Biochemist: The target is the Stage 0 sporulation protein A homolog from Bacillota: MNIALCAAFLEEDIWESRLLAATFPQKFEITECNSPRGLLSMLELKPFSLLVIVLNGVAGLEAVRQLRQKAPDVPILWISDEDYSLFGYQYHVNRFLRRPVSDMELREAITSCLPMGKEGVENEKNCIM

The starting minibinder is: SRRAREKMRALFEAKADYRRKLYEKRDEHVAAGATPEAVIEEDEKLVREFQRDVRAIFRKYAN

Here is the predicted structure of the unmutated complex.
């Protein structure tokens, strides 16, 4: 299973650590994408089980809009500094979180977005109404 | 400039070194049956080391 991570330069390294801890002991490959444009290109190259977008402000909003247009079915976890929850609903993101995000919140959000074998998991599509 | 390129090279090397250590430690945790709490604690040590390395690079190329 592959997770794509798009975050600001040098922030992505910290978020990668947090994602690995949140998914432990599951084995995921995390692909760091340096920009939304790079992630859009990577969608052409390999499948992802989850897109994690950690971008502040309108850059994040535009990235999510473009990603949902290009990948209508891939789960998206969107983390931002502003409350974009209504846009998260509009673009069918699976989970939107406003910073700061605790480790527990991160684990819960990832669990809700991933098909984790589904044994005893009742989580549905949280952001799809 | 040459200094900007050297700074970026140093930063990418620090990122690569940090990432290598992170994944090596993760494999060790899986093999050892570590608890999630132990994983978080060890990862925090790697993060602090990475952040120190990054700060040192910024200081070295501060001009």
């Amino acid at each position: 299973m592959n997770i794509a991570l798009c975050a600001a330069f040098l922030e992505e390294d910290i978020w990668e650590s947090r994602l690995l801890a949140a998914t432990f002991p599951q084995k995921f490959e995390i692909t760091e994408c340096n920009s939304p444009r790079g992630l859009l290109s990577m969608l052409e190259l390999k499948p992802f089980s989850l897109l994690v977008i950690v971008l502040n402000g309108v850059a994040g909003l535009e990235a999510v809009r473009q990603l949902r247009q290009k990948a209508p079915d891939v789960p998206i976890l969107w983390i931002s500094d502003e409350d974009y929850s209504l846009f998260g609903y509009q673009y069918h993101v699976n989970r939107f979180l406003r910073r700061p995000v605790s480790d527990m919140e991160l684990r819960e959000a990832i669990t809700s977005c991933l098909p984790m074998g589904k044994e005893g998991v009742e989580n549905e599509k949280n952001c799809i109404m | 400039s040459r200094r900007a390129r050297e700074k970026m090279r140093a930063l990418f090397e620090a990122k690569a070194d940090y990432r290598r250590k992170l994944y090596e430690k993760r494999d060790e945790h899986v093999a050892a049956g570590a608890t999630p709490e132990a994983v978080i604690e060890e990862d925090e040590k790697l993060v602090r080391e990475f952040q120190r390395d990054v700060r040192a690079i910024f200081r070295k190329y501060a001009n």

Structural biologist: All the structures and binding effects we discuss are computed predictions, and none is an experimental finding.

Biochemist: The first design swaps R to N at position 26 and V to F at 47. Binder R26, in helix 1, touches target L20 and hydrogen-bonds to the target's Q26 backbone. Binder V47, in helix 2, meets target I14. Is this likely to strengthen binding?

Structural biologist: No, it is predicted to weaken it greatly, and no reliable bound arrangement emerges. Asparagine may be too short, or phenylalanine too bulky. The start remains our baseline.

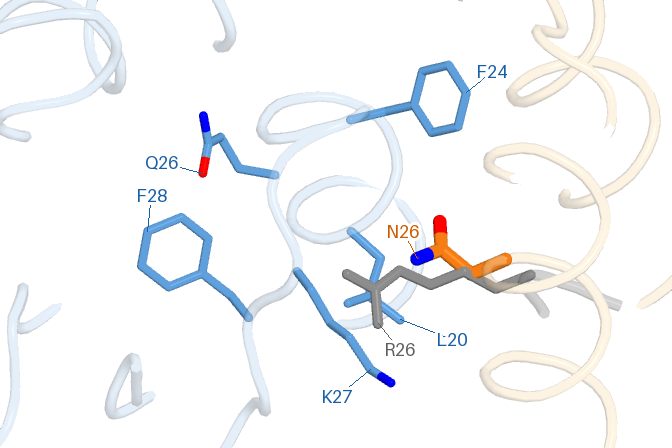
R to N at binder position 26, with the old side chain gray, the new one orange, and target L20, F24 and Q26 among the blue residues. These views use one predicted model apiece and draw its polar contacts as dashes; a bond that most other predictions lack is treated as absent in the text.

Biochemist: What do P to M at 36 and R to E at 55, both in helix 2, do to the strength of the complex? The proline grazes target F24 and R107, and the arginine has no lasting contact.

Structural biologist: They are predicted to strengthen it, and this becomes the baseline. Methionine rests against target D103 and R107, while binder Y18 gains a hydrogen bond to target S17. The added contact may help, as may less positive charge near an acidic target.

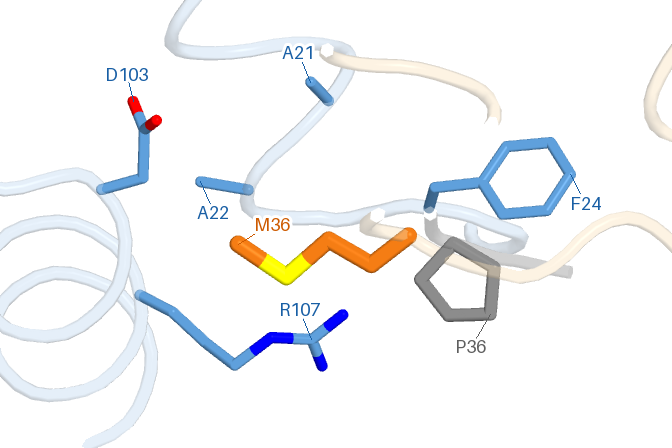
P to M at binder position 36, with target F24, D103 and R107.

Biochemist: Do K to E at 15 and R to Y at 26 cost us any binding? The lysine, in helix 1, touches target F9 and L10 and forms salt bridges with E12 and D13. The arginine contacts target L20, F24 and Q26.

Structural biologist: Yes, the predicted loss is large, with no dependable pose. I suspect repulsion between glutamate and the target's acidic patch, though this pair alone cannot establish that.

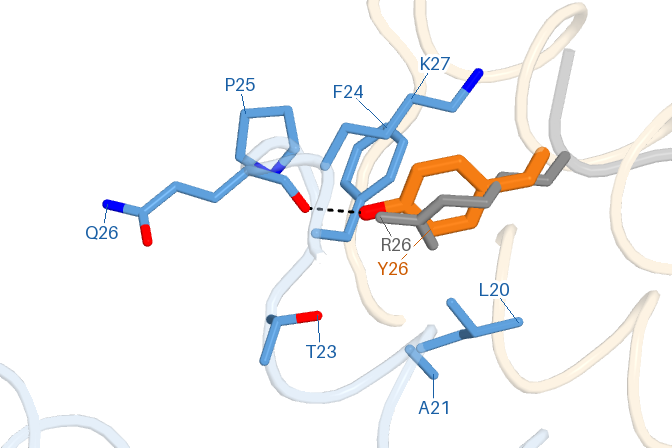
R to Y at binder position 26, with target L20, F24 and Q26.

Biochemist: Take K to S at 15, Y to Q at 18, L to R at 22 and V to F at 54. On the target, the lysine pairs with E12 and D13, the tyrosine bonds to D13 and S17, the leucine touches S17 and L20, and the valine brushes L10. Are these swaps predicted to strengthen binding?

Structural biologist: No, predicted binding is far weaker, and the binder cannot be placed reliably. Losing salt bridges while putting a charge beside target L20 could explain it.

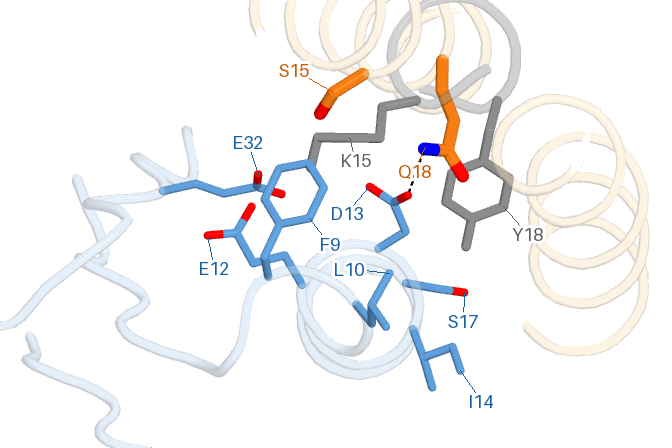
K to S at binder position 15 and Y to Q at 18, with target E12, D13 and S17.

Biochemist: What does R to Y at 26 do alongside V to M at 47? The baseline's arginine contacts target L20, F24 and Q26, and its valine meets target I14.

Structural biologist: Nothing notable is predicted, so the baseline stays. Tyrosine keeps those neighbors and adds target K27, while methionine reaches target D13 and I14. Binder Y18 loses its hydrogen bonds, but binder D43 gains one to target S17. Since tyrosine is tolerated here, glutamate at 15 looks the likelier cause of the earlier loss.

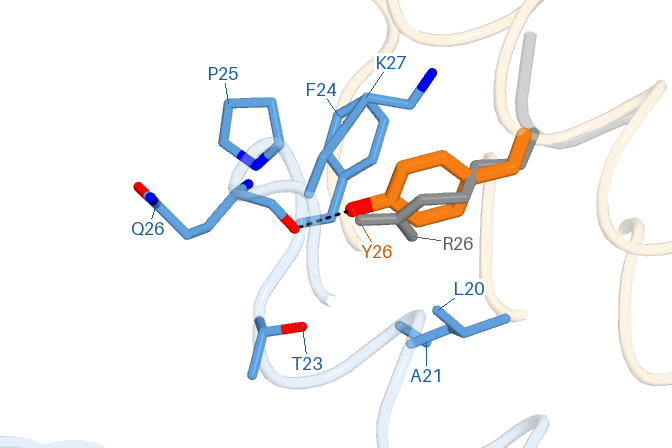
R to Y at binder position 26, with target L20, F24, Q26 and K27.

Biochemist: Is there a cost to L to V at 22, Y to F at 23, I to K at 40 and F to W at 50? On the target, the leucine meets S17 and L20, the tyrosine bonds to E16 and touches L20, the isoleucine meets D103, and the phenylalanine D13.

Structural biologist: Yes, predicted binding falls sharply, leaving no trustworthy structure. Phenylalanine lacks the hydroxyl for bonding to target E16, and valine has less reach than leucine, but any of these swaps could contribute.

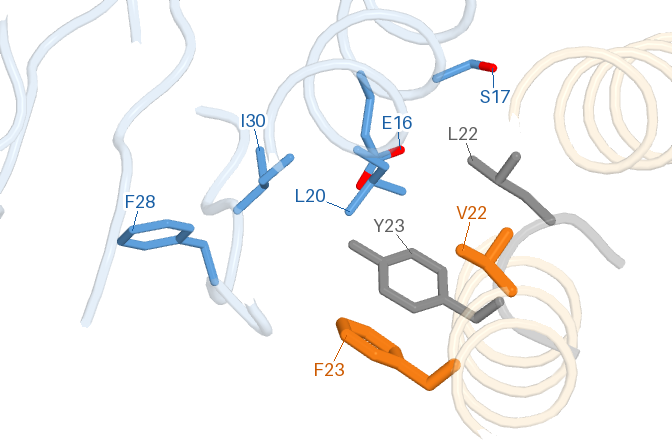
Y to F at binder position 23 and L to V at 22, with target E16, S17 and L20.

Biochemist: In helix 1, are L to M at 11, R to N at 19, Y to H at 23 and R to N at 26 likely to strengthen binding? Their main target partners are F9 for position 11, E16, I30 and E32 for 19, E16 and L20 for 23, and L20, F24 and Q26 for 26.

Structural biologist: No, they are expected to weaken it. Methionine shifts to target L10, and binder N19 and H23 both hydrogen-bond to target E16. However, the salt bridges from 19 and the backbone bonds from 19 and 26 disappear, suggesting that the asparagines fall short.

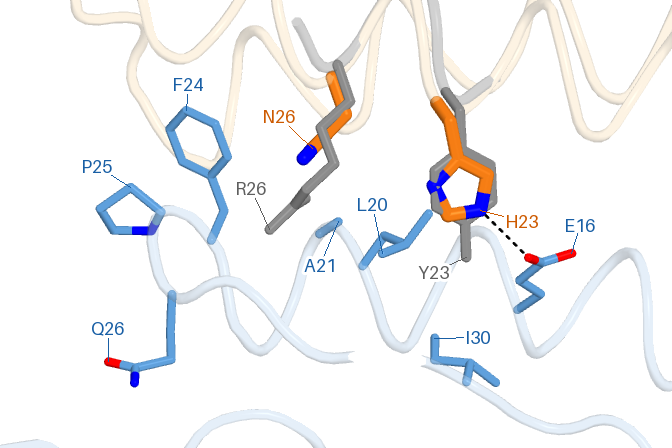
R to N at binder position 26 and Y to H at 23, with target E16, L20 and F24.

Biochemist: What do K to R at 15 and Y to G at 18 do to the complex? The lysine pairs with target E12 and D13, and the tyrosine bonds to target D13 and S17.

Structural biologist: They weaken it greatly in the prediction, with no convincing pose. The positive charge survives, so perhaps arginine fits poorly, or glycine removes packing and destabilizes the helix.

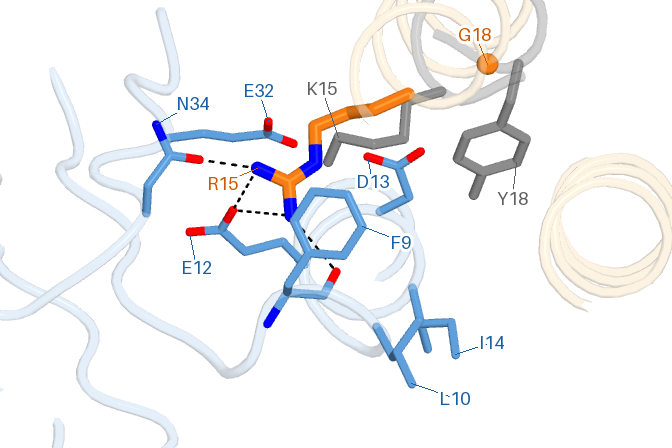
K to R at binder position 15 and Y to G at 18, with target E12, D13 and E32.

Biochemist: Do we lose anything with M to E at 8, Y to R at 23, V to T at 47 and F to L at 50? The methionine touches target F9, the tyrosine target E16 and L20, the valine target I14, and the phenylalanine target D13.

Structural biologist: Yes, a great deal of predicted binding, and the placement becomes uncertain. Introducing charges beside target F9 and L20 may spoil hydrophobic packing, but no single swap can be blamed.

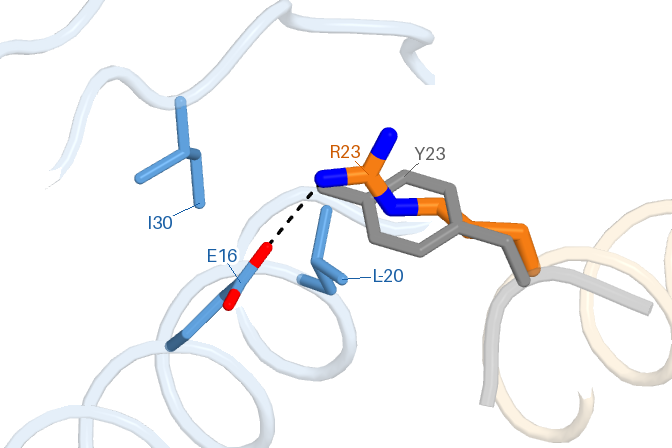
Y to R at binder position 23, with target E16, L20 and I30.

Biochemist: Are R to W at 26 and M to F at 36 likely to strengthen binding? The arginine contacts target L20, F24 and Q26, and the methionine target D103 and R107.

Structural biologist: Yes, a gain is predicted, and both enter the baseline. Tryptophan gives up the backbone bonds but covers target L20, F24, P25 and K27. Phenylalanine adds target A21 and M104, and binder I40 also reaches that alanine. Broader packing by either ring could explain the gain.

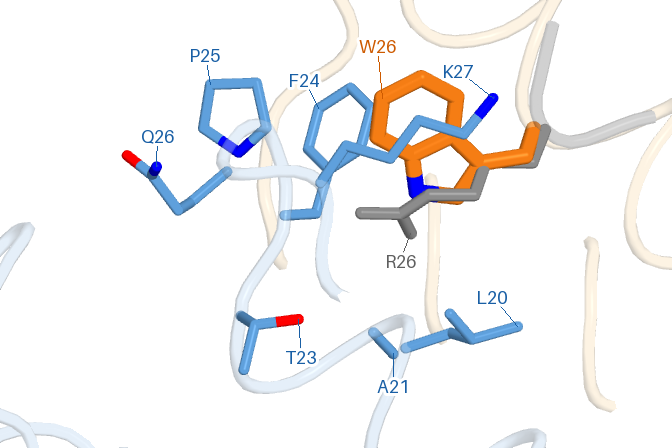
R to W at binder position 26, with target L20, F24, P25 and K27.

Biochemist: What happens with Y to L at 18, W back to R at 26, A to G at 34 in the loop, and D to N at 43 in helix 2? On the target, the tyrosine bonds to D13, the tryptophan covers the patch around F24, the alanine touches F24, and the aspartate skims S17 and A21.

Structural biologist: The modelled complex strengthens, giving a new baseline. Asparagine bonds to the target's S17 backbone, arginine to its F28 backbone, and binder Y23 to its I30 backbone. Binder K15 adds a salt bridge with target E32, while leucine and glycine make little contact. The new bonds and the removal of a negative charge may outweigh the lost packing.

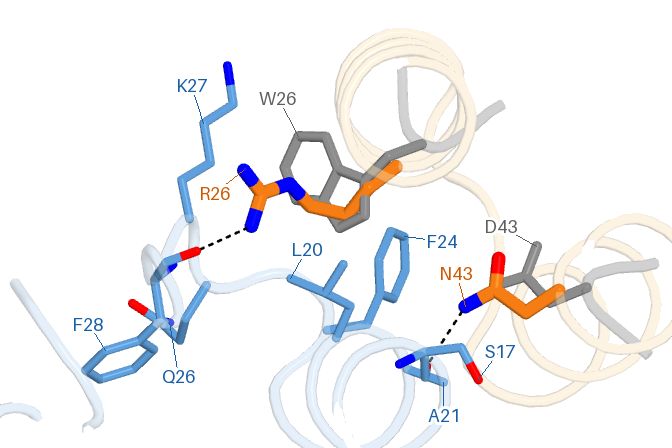
W to R at binder position 26 and D to N at 43, with target S17, K27 and F28.

Biochemist: Do K to L at 15 and F to Y at 36 cost anything? The lysine pairs with target E12, D13 and E32, and the phenylalanine lies against target A21, A22, D103, M104 and R107.

Structural biologist: Yes, binding is predicted to drop. Leucine touches only target F9. Tyrosine keeps target A21 and R107 and bonds to the D103 backbone. The missing salt bridges are my main suspect.

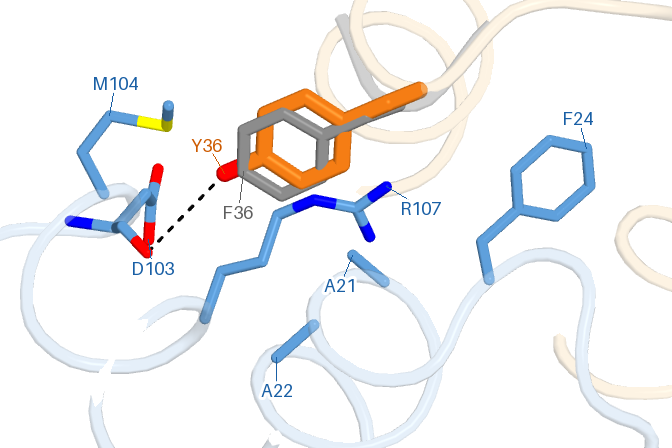
F to Y at binder position 36, with target A21, D103 and R107.

Biochemist: Would K to V at 15 and Y to D at 23 strengthen binding? The lysine has those same salt bridges, and the tyrosine bonds to target E16 and I30 while touching L20.

Structural biologist: No, they are expected to weaken it severely, and no clear pose emerges. Valine cannot pair with the acids, and aspartate may repel target E16.

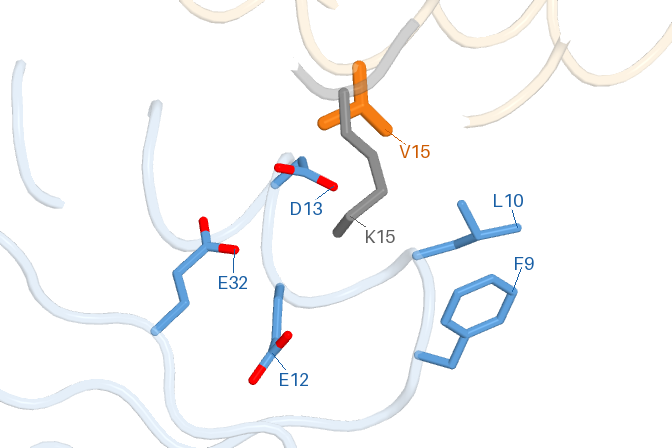
K to V at binder position 15, with target E12, D13 and E32.

Biochemist: In helix 2, what do E to K at 44 and V to L at 54 do? The glutamate sits near the similarly charged target D103, and the valine hardly reaches target L10.

Structural biologist: Nothing notable for predicted strength, so neither is kept. Lysine forms a salt bridge with target D103, and leucine settles against target L10. The contacts look favorable and don't explain the lack of gain.

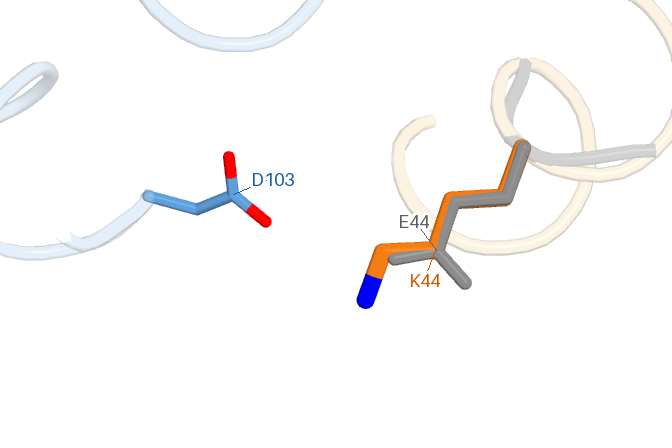
E to K at binder position 44, with target D103.

Biochemist: Is there a penalty for T to F at 35, in the loop, with V to D at 47? The threonine grazes target F24, and the valine now only brushes target I14 and S17.

Structural biologist: Yes, a large predicted one. The binder shifts, neither new residue holds a contact, and binder K15 loses its bridge to target E32. A charge near hydrophobic target I14 may be costly, though the loop swap could also matter.

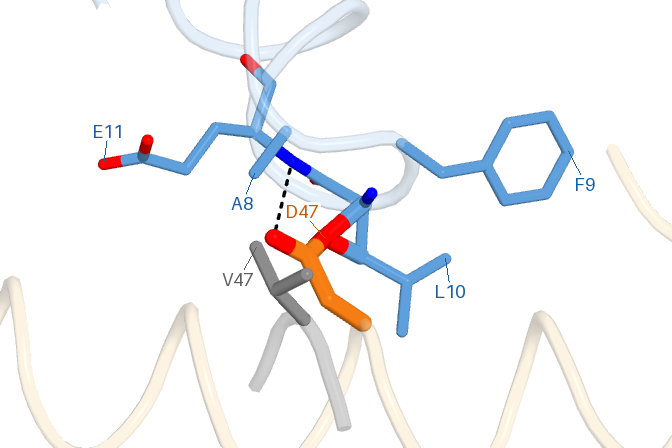
V to D at binder position 47, with the old binder laid onto the new pose and target A8, F9, L10 and E11.

Biochemist: Are F to S at 36 and E to V at 44 likely to tighten binding? The ring spans target A21, A22, D103, M104 and R107, and the glutamate lies near target D103.

Structural biologist: No, they are predicted to be about neutral, and the baseline stands. Serine bonds to the target's A21 backbone and touches its F24, while valine makes no lasting contact. That bond, or relief of repulsion, may offset losing the ring.

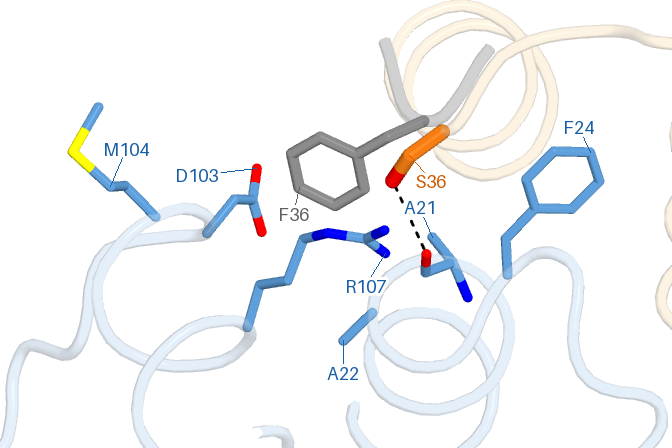
F to S at binder position 36, with target A21, F24 and D103.

Biochemist: What do V to L at 30 and V to T at 47 do to the complex? Binder V30, in helix 1, meets target F24, P25 and K27, while binder V47 skims target I14 and S17.

Structural biologist: Predicted strength changes little, so we keep the baseline. Leucine has the same partners, and threonine rests on target I14. Both sites seem to accept modest changes.

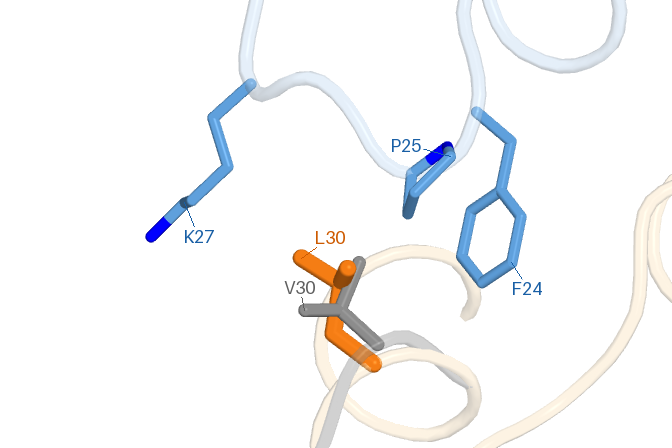
V to L at binder position 30, with target F24, P25 and K27.

Biochemist: Do R to L at 19 and V to R at 47 cost us binding? Binder R19 pairs with target E16 and bonds to the target's I30 backbone, and the valine lightly touches target I14 and S17.

Structural biologist: Yes, a loss is predicted. Leucine still touches target E16 but makes neither polar bond, and the new arginine only grazes target I14. Binder K15 also trades target E12 for E16. Disruption of that charged network is a plausible cause.

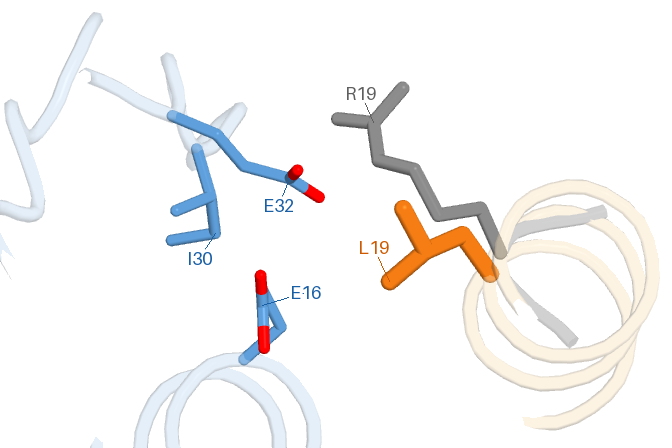
R to L at binder position 19, with target E16, I30 and E32.

Biochemist: Which design comes out best overall?

Structural biologist: The one carrying L18, G34, F36, N43 and E55, with R26 restored. It has a confidently modelled interface and is predicted to bind far better than the start: SRRAREKMRALFEAKADLRRKLYEKRDEHVAAGGTFEAVIEENEKLVREFQRDVEAIFRKYAN

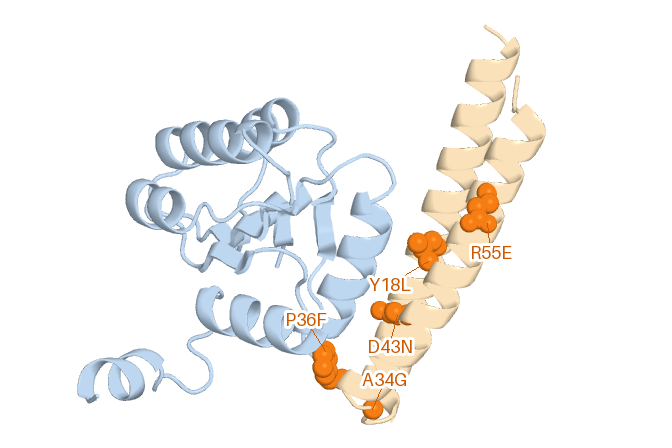
The whole final complex, with the target pale blue, the binder pale orange and side chains that differ from the start as orange spheres.

Biochemist: So what does this target want from a binder?

Structural biologist: The swaps came in groups, so individual preferences are inferences. On binder helix 1, the predictions favor lysine at 15 for target E12, D13 and E32, with arginine at 19 and tyrosine at 23 for target E16 and the I30 backbone. Hydrophobic residues at binder 8, 11, 12, 22 and 30 cover target F9, L20 and F24. Binder position 26 suits arginine or a large aromatic.

On helix 2, they favor phenylalanine at 36, although serine holds up alongside valine at 44. Asparagine at 43 reaches the target's S17 backbone, and 47 accepts valine, threonine or methionine. The predictions argue against replacing binder K15, shortening 19 or 26, placing acids at 15 or 23, or putting a charge at 47.